Researcher: The target is the SH3 domain-containing protein described as histone acetyltransferase Rv0428c-like, and this may be just one domain of it: MNLPEPGHRVVVRYMLPTGQATDALGELLSADAETVTVDGKRGVERIPRSAIIAAKEVPPPPAPRPRRHPSSPA
The starting binder is an antibody Fv with a heavy and a light chain: VH: EVKLEESGGGLVQPGGSMKLSCATSGFTFSLDYMDWVRQSPEKGLEWVAEIFSKKFPNATYYAESVKGRFTISRDDSKRRVYLQMNTLRAEDTGIYYCTGNFSYDAGLNYWGQGTLVTVSA VL: DVVMTQTPLSLPVSLGNQASISCRSSQSFVSSKGNALIHWYLQKPGQSPKLLIYKVSNRASGVPDRFSGSGSGTDFTLKISRVEAEDLGVYFCSQGIPLPFTFGSGTKLEIK

This is the structural model for those sequences.
Amino acid sequence: MNLPEPGHRVVVRYMLPTGQATDALGELLSADAETVTVDGKRGVERIPRSAIIAAKEVPPPPAPRPRRHPSSPA
Amino acid sequence: EVKLEESGGGLVQPGGSMKLSCATSGFTFSLDYMDWVRQSPEKGLEWVAEIFSKKFPNATYYAESVKGRFTISRDDSKRRVYLQMNTLRAEDTGIYYCTGNFSYDAGLNYWGQGTLVTVSA
Amino acid sequence: DVVMTQTPLSLPVSLGNQASISCRSSQSFVSSKGNALIHWYLQKPGQSPKLLIYKVSNRASGVPDRFSGSGSGTDFTLKISRVEAEDLGVYFCSQGIPLPFTFGSGTKLEIK
């Protein structure tokens, strides 16, 4: 599987020992030969590559709209 | 409250074997990670091995300097983590700490007092 | 392996003064959330290391507020605002993202 450089947003689907699948969605911190590390909503998870079902880059969230400068002299 | 206590260190000749034990106490087994870290004057603090959380109970990882010689394991019924060290070398000399945390991203919050391993001809 | 370089290696300081310890990594830790896994430990004489700061700037439980951490990218700093006698020992930084986890060589804080 091909992952982006660290800093990009990813989703990593992996298998739990129970046989259920779950997702880590967040910033890719590291992808080494043995593990993939994602900083997601549940915190930082280091996931063994052997447990990974699928992984891909996902688009960043939409940017917040620009703030209008408050006009004190208004 | 988690407490960690290492045992099993001592003097051993090069090429010998030794098994370290780390007793864990406290009634929460909330630690997600257990590691061995060693300390020597020459190399400072050096990560040795990690056994992964309950999510991945058979996942183990090793520093390159110890791969193939050391084995980390755990026995949850005895509340212990072990480090089997084979083919010991002089550079393995140091104080060995068992350590860990309940959260991967919060550093190593729990440390034992350490056990000294001396590999000397 | 990520090399963690600490400066200074030895830091004499008068009681009540500020101390500052620098840690530089050989690899930039990319995190838009500020979640670099850079940690700081204190090893007092005759003791095992004790976690002081995790994730750059978060104090571990029971750590006084005179300890603070900061930094980003490759440059990280531990500050002690008013050094007390119980603060002496060796301070280590570490990184916890790519394996192997690596530690700095330590900074020995000495009271003048």
Where does it sit?

Modeller: Mostly on the target's strands and adjoining loops, around Val44 to Pro48, with Tyr14, Glu27 and Asp39 also involved. Numbering is sequential along each chain. Every structure here, and every gain, loss or tie, is computed rather than measured.

Researcher: One candidate combines heavy D105R with light S31I and S32A. Heavy Asp105 rests against target Val44, light Ser31 grazes Glu27, Leu29 and Asp39, and light Ser32 hydrogen-bonds to Glu27. Does the modelled complex tighten or loosen?

Modeller: It loosens relative to the start, our baseline, and has no reliable placement. Removing hydroxyls near target Glu27 or reversing a charge could be responsible.

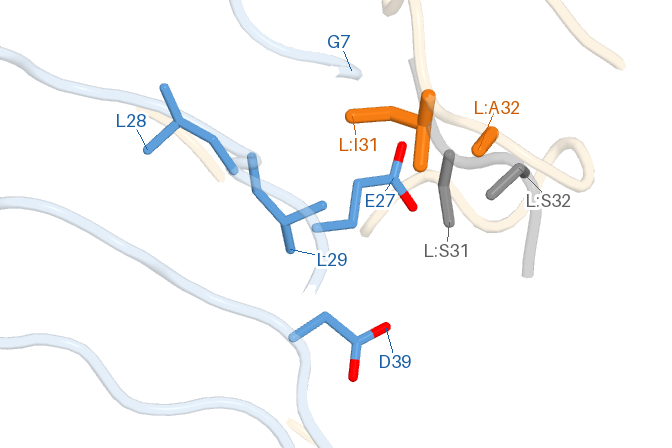
Light S31I and S32A near target Glu27, Leu29 and Asp39, with old side chains gray, new ones orange and target residues blue. These views use one predicted model apiece and draw its polar contacts as dashes; a bond that most other predictions lack is treated as absent in the text.

Researcher: Take heavy K55F with light I97L. Lys55 forms a salt bridge with target Glu45, hydrogen-bonds to Tyr14 and touches Leu16. Ile97 contacts Leu29, and its backbone bonds to Arg46. How does predicted binding compare?

Modeller: It is weaker than the baseline's, with an uncertain pose. Phenylalanine cannot make either of lysine's polar interactions, a plausible cost, though I97L may contribute.

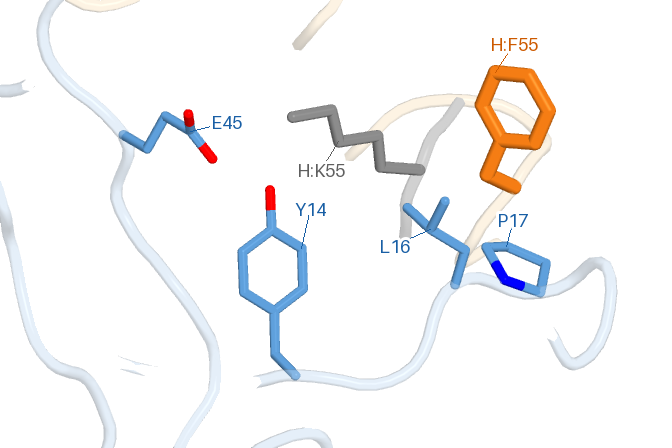
Heavy K55F, laid onto the earlier design's pose, near target Tyr14, Leu16 and Glu45.

Researcher: Heavy Tyr33 brushes target Arg46, while heavy Tyr104 lies against it and hydrogen-bonds to it. Does modelled binding survive heavy Y33R and Y104D intact?

Modeller: No, it weakens, and the contacts cannot be trusted. Arg33 would bring positive charge toward target Arg46, which might offset any attraction from Asp104.

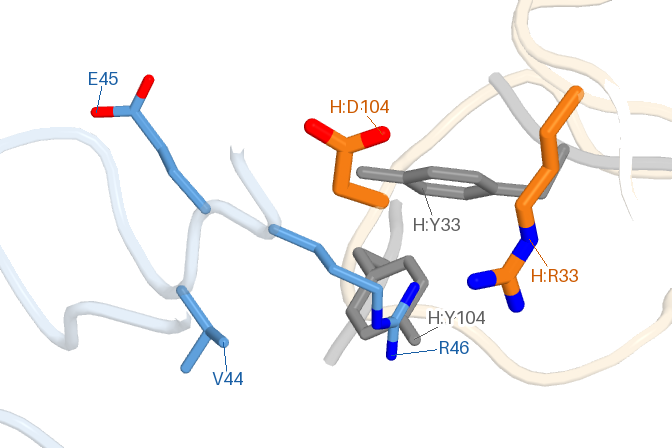
Heavy Y104D and Y33R beside target Val44, Glu45 and Arg46.

Researcher: Consider heavy A59I and Y104E with light K33N. Ala59 touches target Pro48, Tyr104 holds Arg46, and Lys33 pairs with Asp39. Is that a predicted improvement or regression?

Modeller: A regression, without a dependable pose. Neutral asparagine cannot keep the salt bridge to target Asp39, but the heavy substitutions may matter too.

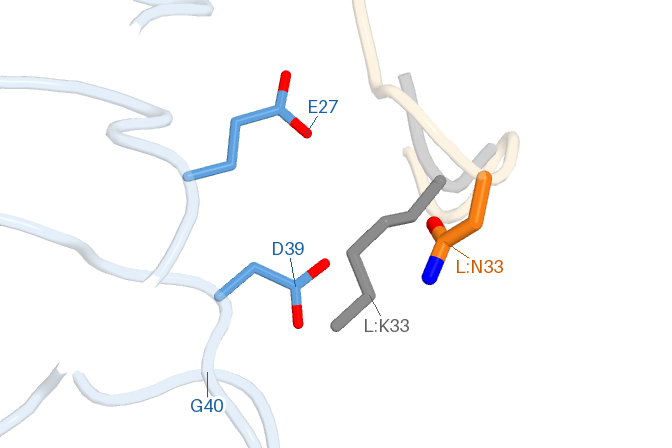
Light K33N, laid onto the earlier design's pose, near target Glu27, Asp39 and Gly40.

Researcher: What about heavy A106P with light S32K and I97T? Ala106 has no steady contact, Ser32 bonds to target Glu27, and Ile97 meets Leu29 and Arg46. Does it retain less predicted affinity?

Modeller: No, it holds far more and becomes the baseline. Pro106 settles against target Val44, Lys32 reaches Gly7 while keeping the backbone bond to Glu27, and Thr97 hydrogen-bonds to Ser30. Heavy Glu50 gains a salt bridge to Arg46 as Tyr104 leaves that residue. Proline may stiffen heavy CDR3, and threonine may suit its polar neighbour, but the credit cannot be divided.

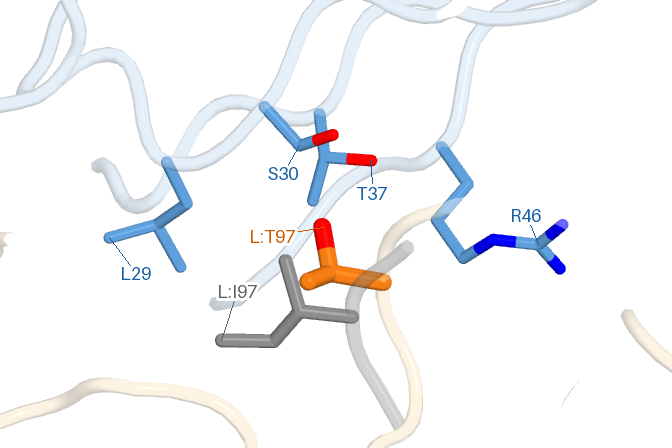
Light I97T among target Leu29, Ser30, Thr37 and Arg46.

Researcher: Now heavy Y33S and F52W with light N35V. Tyr33 lies against target Arg46 and bonds to its backbone, Phe52 covers Arg46 and Pro48, and Asn35 skims Leu29 and Asp39. Tighter or looser in the model?

Modeller: Much looser, with no trustworthy arrangement. Tryptophan may be too bulky beside target Arg46, though that is not tested alone.

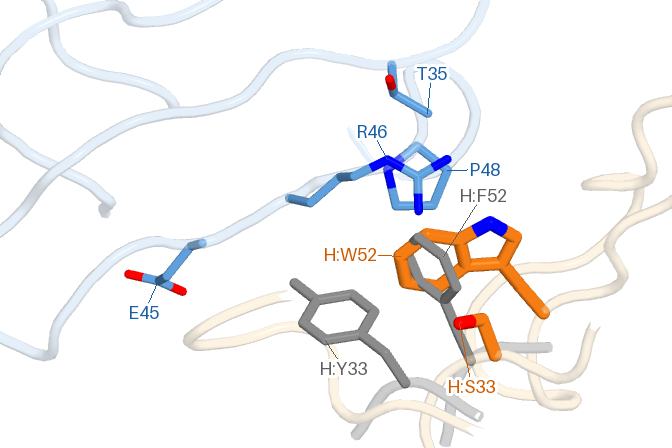
Heavy F52W and Y33S near target Thr35, Arg46 and Pro48.

Researcher: Heavy Lys54 only grazes target Pro17, and light Thr97 hydrogen-bonds to Ser30. Describe the predicted binding with heavy K54F and light T97E.

Modeller: It is weaker than the baseline's. Phe54 remains peripheral, while Glu97 leans on target Leu29 and bonds to Ser30 through its backbone. A long, charged side chain probably fits here less well than threonine.

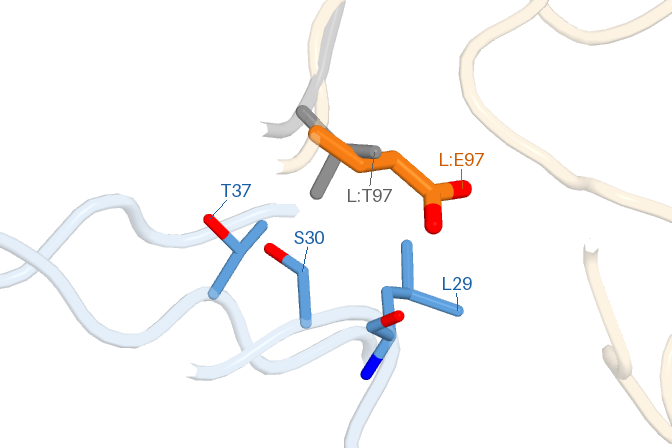
Light T97E beside target Leu29, Ser30 and Thr37.

Researcher: Heavy Tyr33 and Phe52 both contact target Arg46, and light Ser31 bonds to Glu27. Does computed binding come through heavy Y33W and F52Y with light S31N intact?

Modeller: No, it weakens greatly, and the pose shifts. Tyr52 bonds to the backbone of target Arg46, but Trp33 and Asn31 make only glancing contact, and heavy Phe56 loses Ile47. The larger aromatics may push the antibody out of register.

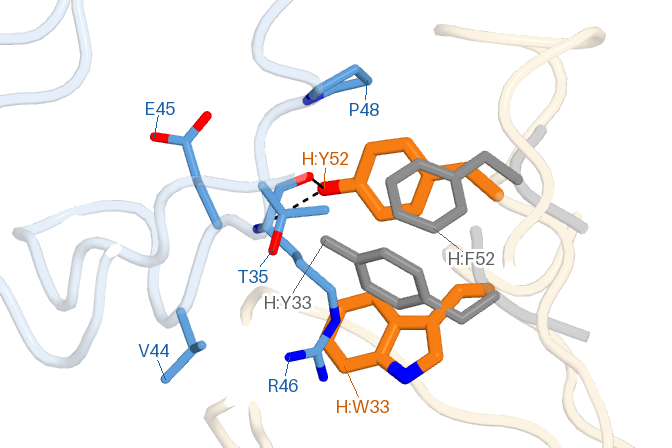
Heavy F52Y and Y33W near target Val44, Arg46 and Pro48.

Researcher: Heavy Y33E replaces the ring against target Arg46, and light T97I restores isoleucine where threonine bonds to Ser30. Improvement or regression in the prediction?

Modeller: A large regression, with the placement unresolved. Isoleucine lacks the hydroxyl for target Ser30, and glutamate beside heavy Glu50's partner Arg46 may crowd that site with negative charge.

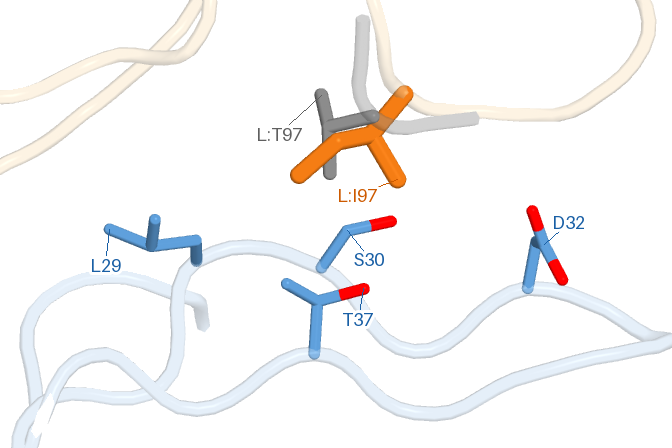
Light T97I near target Leu29, Ser30 and Thr37.

Researcher: With heavy Y33V and Y104S, Tyr33 again gives up its hold on target Arg46, and Tyr104 its seat along Arg42, Gly43 and Glu45. Is less affinity expected?

Modeller: No, about the same, and the baseline stays. Val33 hardly reaches target Arg46, while Ser104 makes a backbone-to-backbone bond with Val44. That bond may compensate, so neither ring appears indispensable.

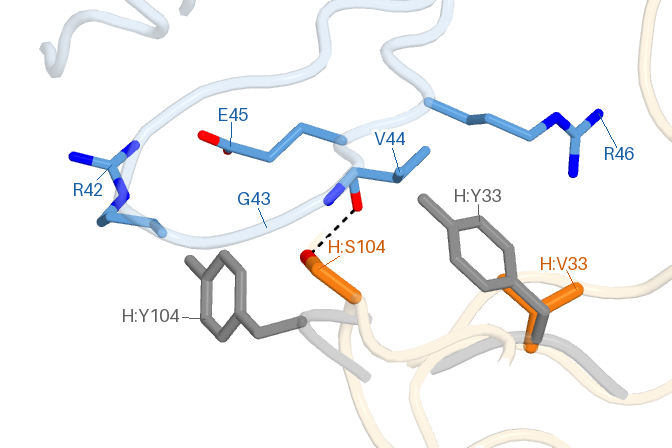
Heavy Y104S and Y33V along target Arg42 to Arg46.

Researcher: Heavy Lys54 is at the fringe of target Pro17, and light Leu37 nestles against Leu29 and Val44. Do heavy K54Q and light L37I tighten or loosen the modelled complex?

Modeller: They loosen it greatly, leaving the pose in doubt. Isoleucine branches nearer the backbone and may fit that hydrophobic patch poorly, though the lost lysine charge could also count.

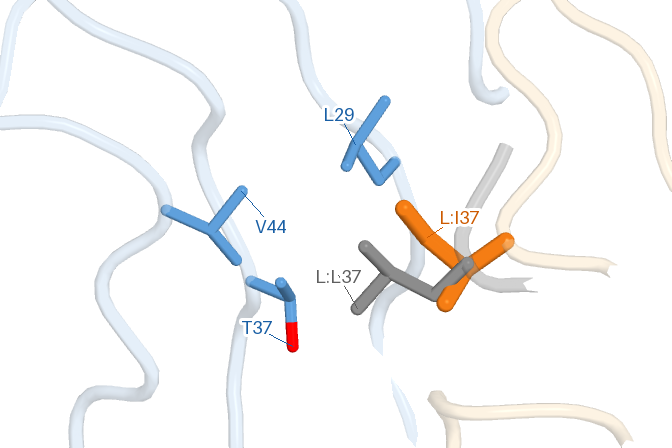
Light L37I near target Leu29, Thr37 and Val44.

Researcher: Heavy Ala59 touches target Pro48, and light Thr97 bonds to Ser30. How is a candidate with heavy A59D and light T97S predicted to bind?

Modeller: More weakly than the baseline. Asp59 keeps target Pro48 and adds a hydrogen bond to Ser50, but Ser97 only brushes its neighbours. A hydroxyl alone may be insufficient, with threonine's methyl helping to position it.

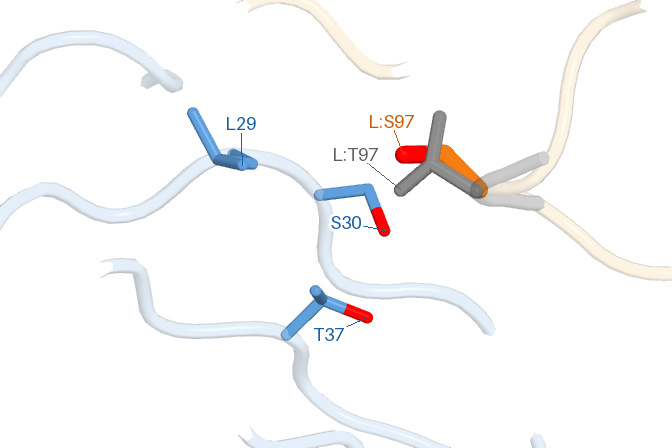
Light T97S beside target Leu29, Ser30 and Thr37.

Researcher: Heavy Ser103 skims target Val44 and Glu45, and Tyr104 lies along Arg42, Gly43 and Glu45. Does predicted binding survive heavy S103I and Y104D?

Modeller: No, it falls sharply, and no pose is convincing. Aspartate could be repelled by target Glu45, or isoleucine could crowd the loop.

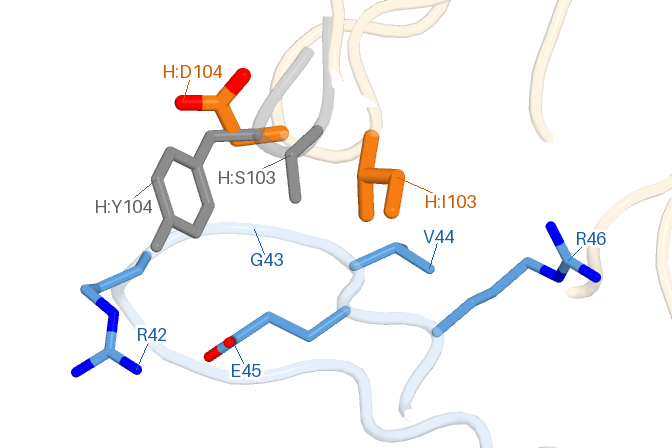
Heavy Y104D and S103I along target Arg42 to Arg46.

Researcher: Take heavy Y104L with light L37F and P98T. Tyr104 has those same contacts, Leu37 meets target Leu29 and Val44, and Pro98 grazes Ser30 and Asp32. A computed improvement or regression?

Modeller: A large regression, again without a secure placement. Phenylalanine may overfill leucine's space, and losing proline may relax light CDR3.

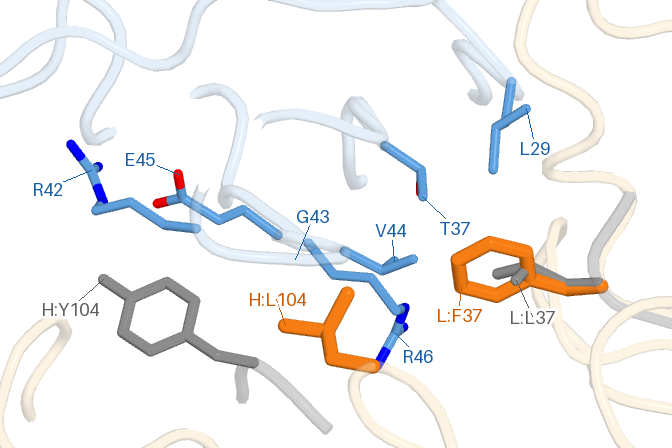
Heavy Y104L and light L37F, laid onto the earlier design's pose, near target Leu29, Arg42 and Val44.

Researcher: Heavy Asp32 has no steady target contact, and light Gly96 only just reaches Arg46. Do heavy D32Y and light G96N leave less predicted affinity?

Modeller: No, far more, and this becomes the baseline. Tyr32 still has no steady contact and Asn96 remains marginal, so their own contacts do not explain it. Elsewhere, heavy Asp105 now touches target Gly43 and bonds to Val44's backbone through both backbone and side chain, although light Ser31's bond to Glu27 goes. The effect may be indirect, through loop shape.

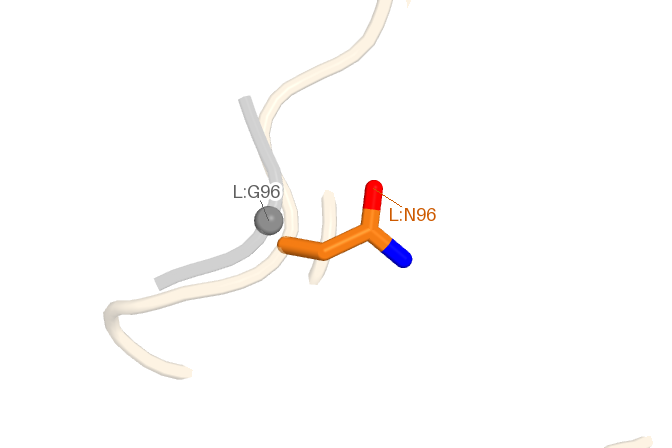
Light G96N, with no target residue close enough to be drawn.

Researcher: Heavy Tyr104 now hydrogen-bonds to target Arg42 and touches Glu45. Light Leu99 contacts Glu34, and its backbone bonds to target Asp32. Do heavy Y104V and light L99Y tighten or loosen the modelled complex?

Modeller: They loosen it. Tyr99 adds contact with target Thr35 and a bond to Arg46, but Val104 makes little contact and heavy Asp105 loses Val44. The gains apparently cannot replace heavy CDR3's grip.

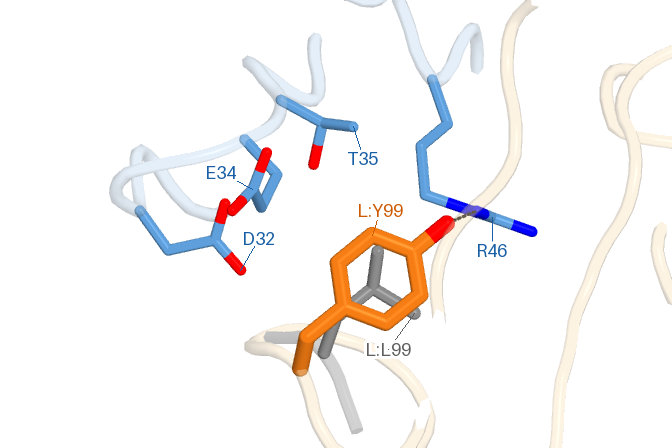
Light L99Y among target Asp32, Glu34, Thr35 and Arg46.

Researcher: Heavy Pro106 rests on target Val44 and Arg46, and light Thr97 bonds to Ser30 and Thr37. Describe the expected binding with heavy P106G and light T97L.

Modeller: It is far weaker than the baseline's. Gly106 has no steady contact, and heavy Tyr104 and Asp105 lose contacts too. Leu97 fits against target Leu29, Ser30 and Thr37 and bonds to Arg46 through its backbone, but lacks the hydroxyl. A floppier loop and lost side-chain bonds probably both contribute.

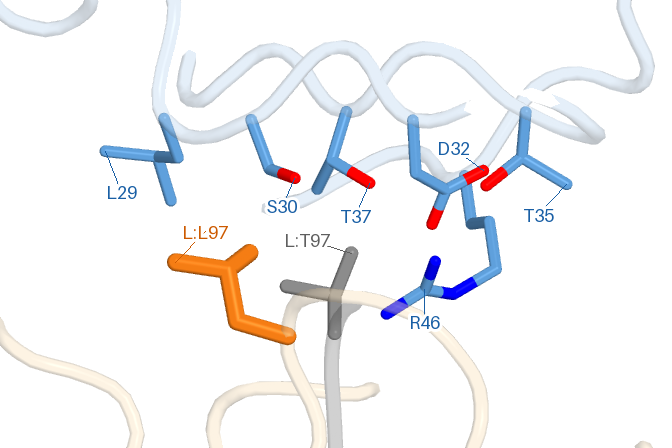
Light T97L near target Leu29, Ser30, Thr37 and Arg46.

Researcher: Heavy Glu50 pairs with target Arg46, light Leu99 meets Asp32 and Glu34, and light Phe101 lies against Arg46. Does modelled binding survive heavy E50F with light L99D and F101N?

Modeller: No, it weakens greatly. The salt bridge disappears, Asn101 scarcely reaches target Arg46, Asp99 sits near the like-charged Asp32, and heavy Asp105 loses Val44. Each is a plausible cost.

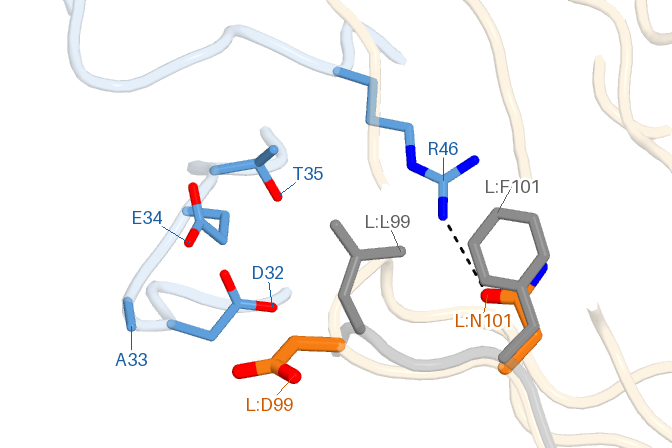
Light L99D and F101N near target Asp32, Glu34 and Arg46.

Researcher: Which design is best overall?

Modeller: The one carrying heavy D32Y and A106P with light S32K, G96N and I97T. It is predicted to bind far better than the start, with a confidently modelled interface: VH: EVKLEESGGGLVQPGGSMKLSCATSGFTFSLYYMDWVRQSPEKGLEWVAEIFSKKFPNATYYAESVKGRFTISRDDSKRRVYLQMNTLRAEDTGIYYCTGNFSYDPGLNYWGQGTLVTVSA VL: DVVMTQTPLSLPVSLGNQASISCRSSQSFVSKKGNALIHWYLQKPGQSPKLLIYKVSNRASGVPDRFSGSGSGTDFTLKISRVEAEDLGVYFCSQNTPLPFTFGSGTKLEIK

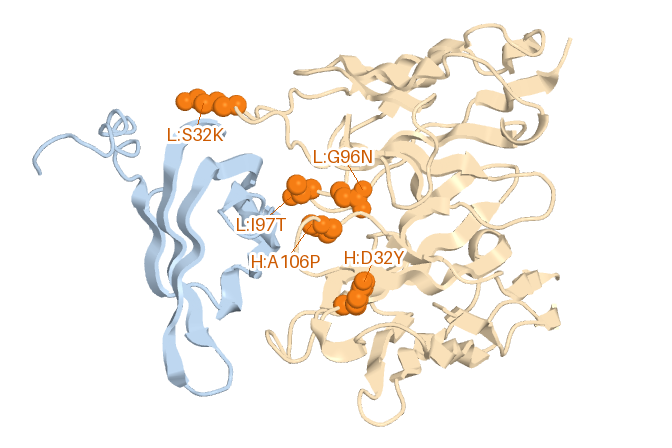
The whole final complex, with the target pale blue, the binder pale orange and side chains that differ from the start as orange spheres.

Researcher: What does this target want from a binder?

Modeller: The predictions favor surrounding target Arg46 with an acid at heavy 50, phenylalanines at heavy 52 and light 101, leucine at light 37 and proline at heavy 106, while heavy Asp105 bonds to Val44's backbone. They favor lysines at heavy 55 and light 33 for Glu45 and Asp39, and light Lys32 beside Gly7 and Glu27. Heavy Phe56 covers Tyr14, Ile47 and Pro48, and a small, branched hydroxyl side chain at light 97 suits Ser30 and Thr37. Heavy Tyr32 and light Asn96 are worth keeping together.

They disfavor extra bulk at heavy 52 or light 37, glycine at heavy 106, acids at heavy 104 or light 99, and lost salt bridges. Because the substitutions all come in groups, each single-position preference remains an inference.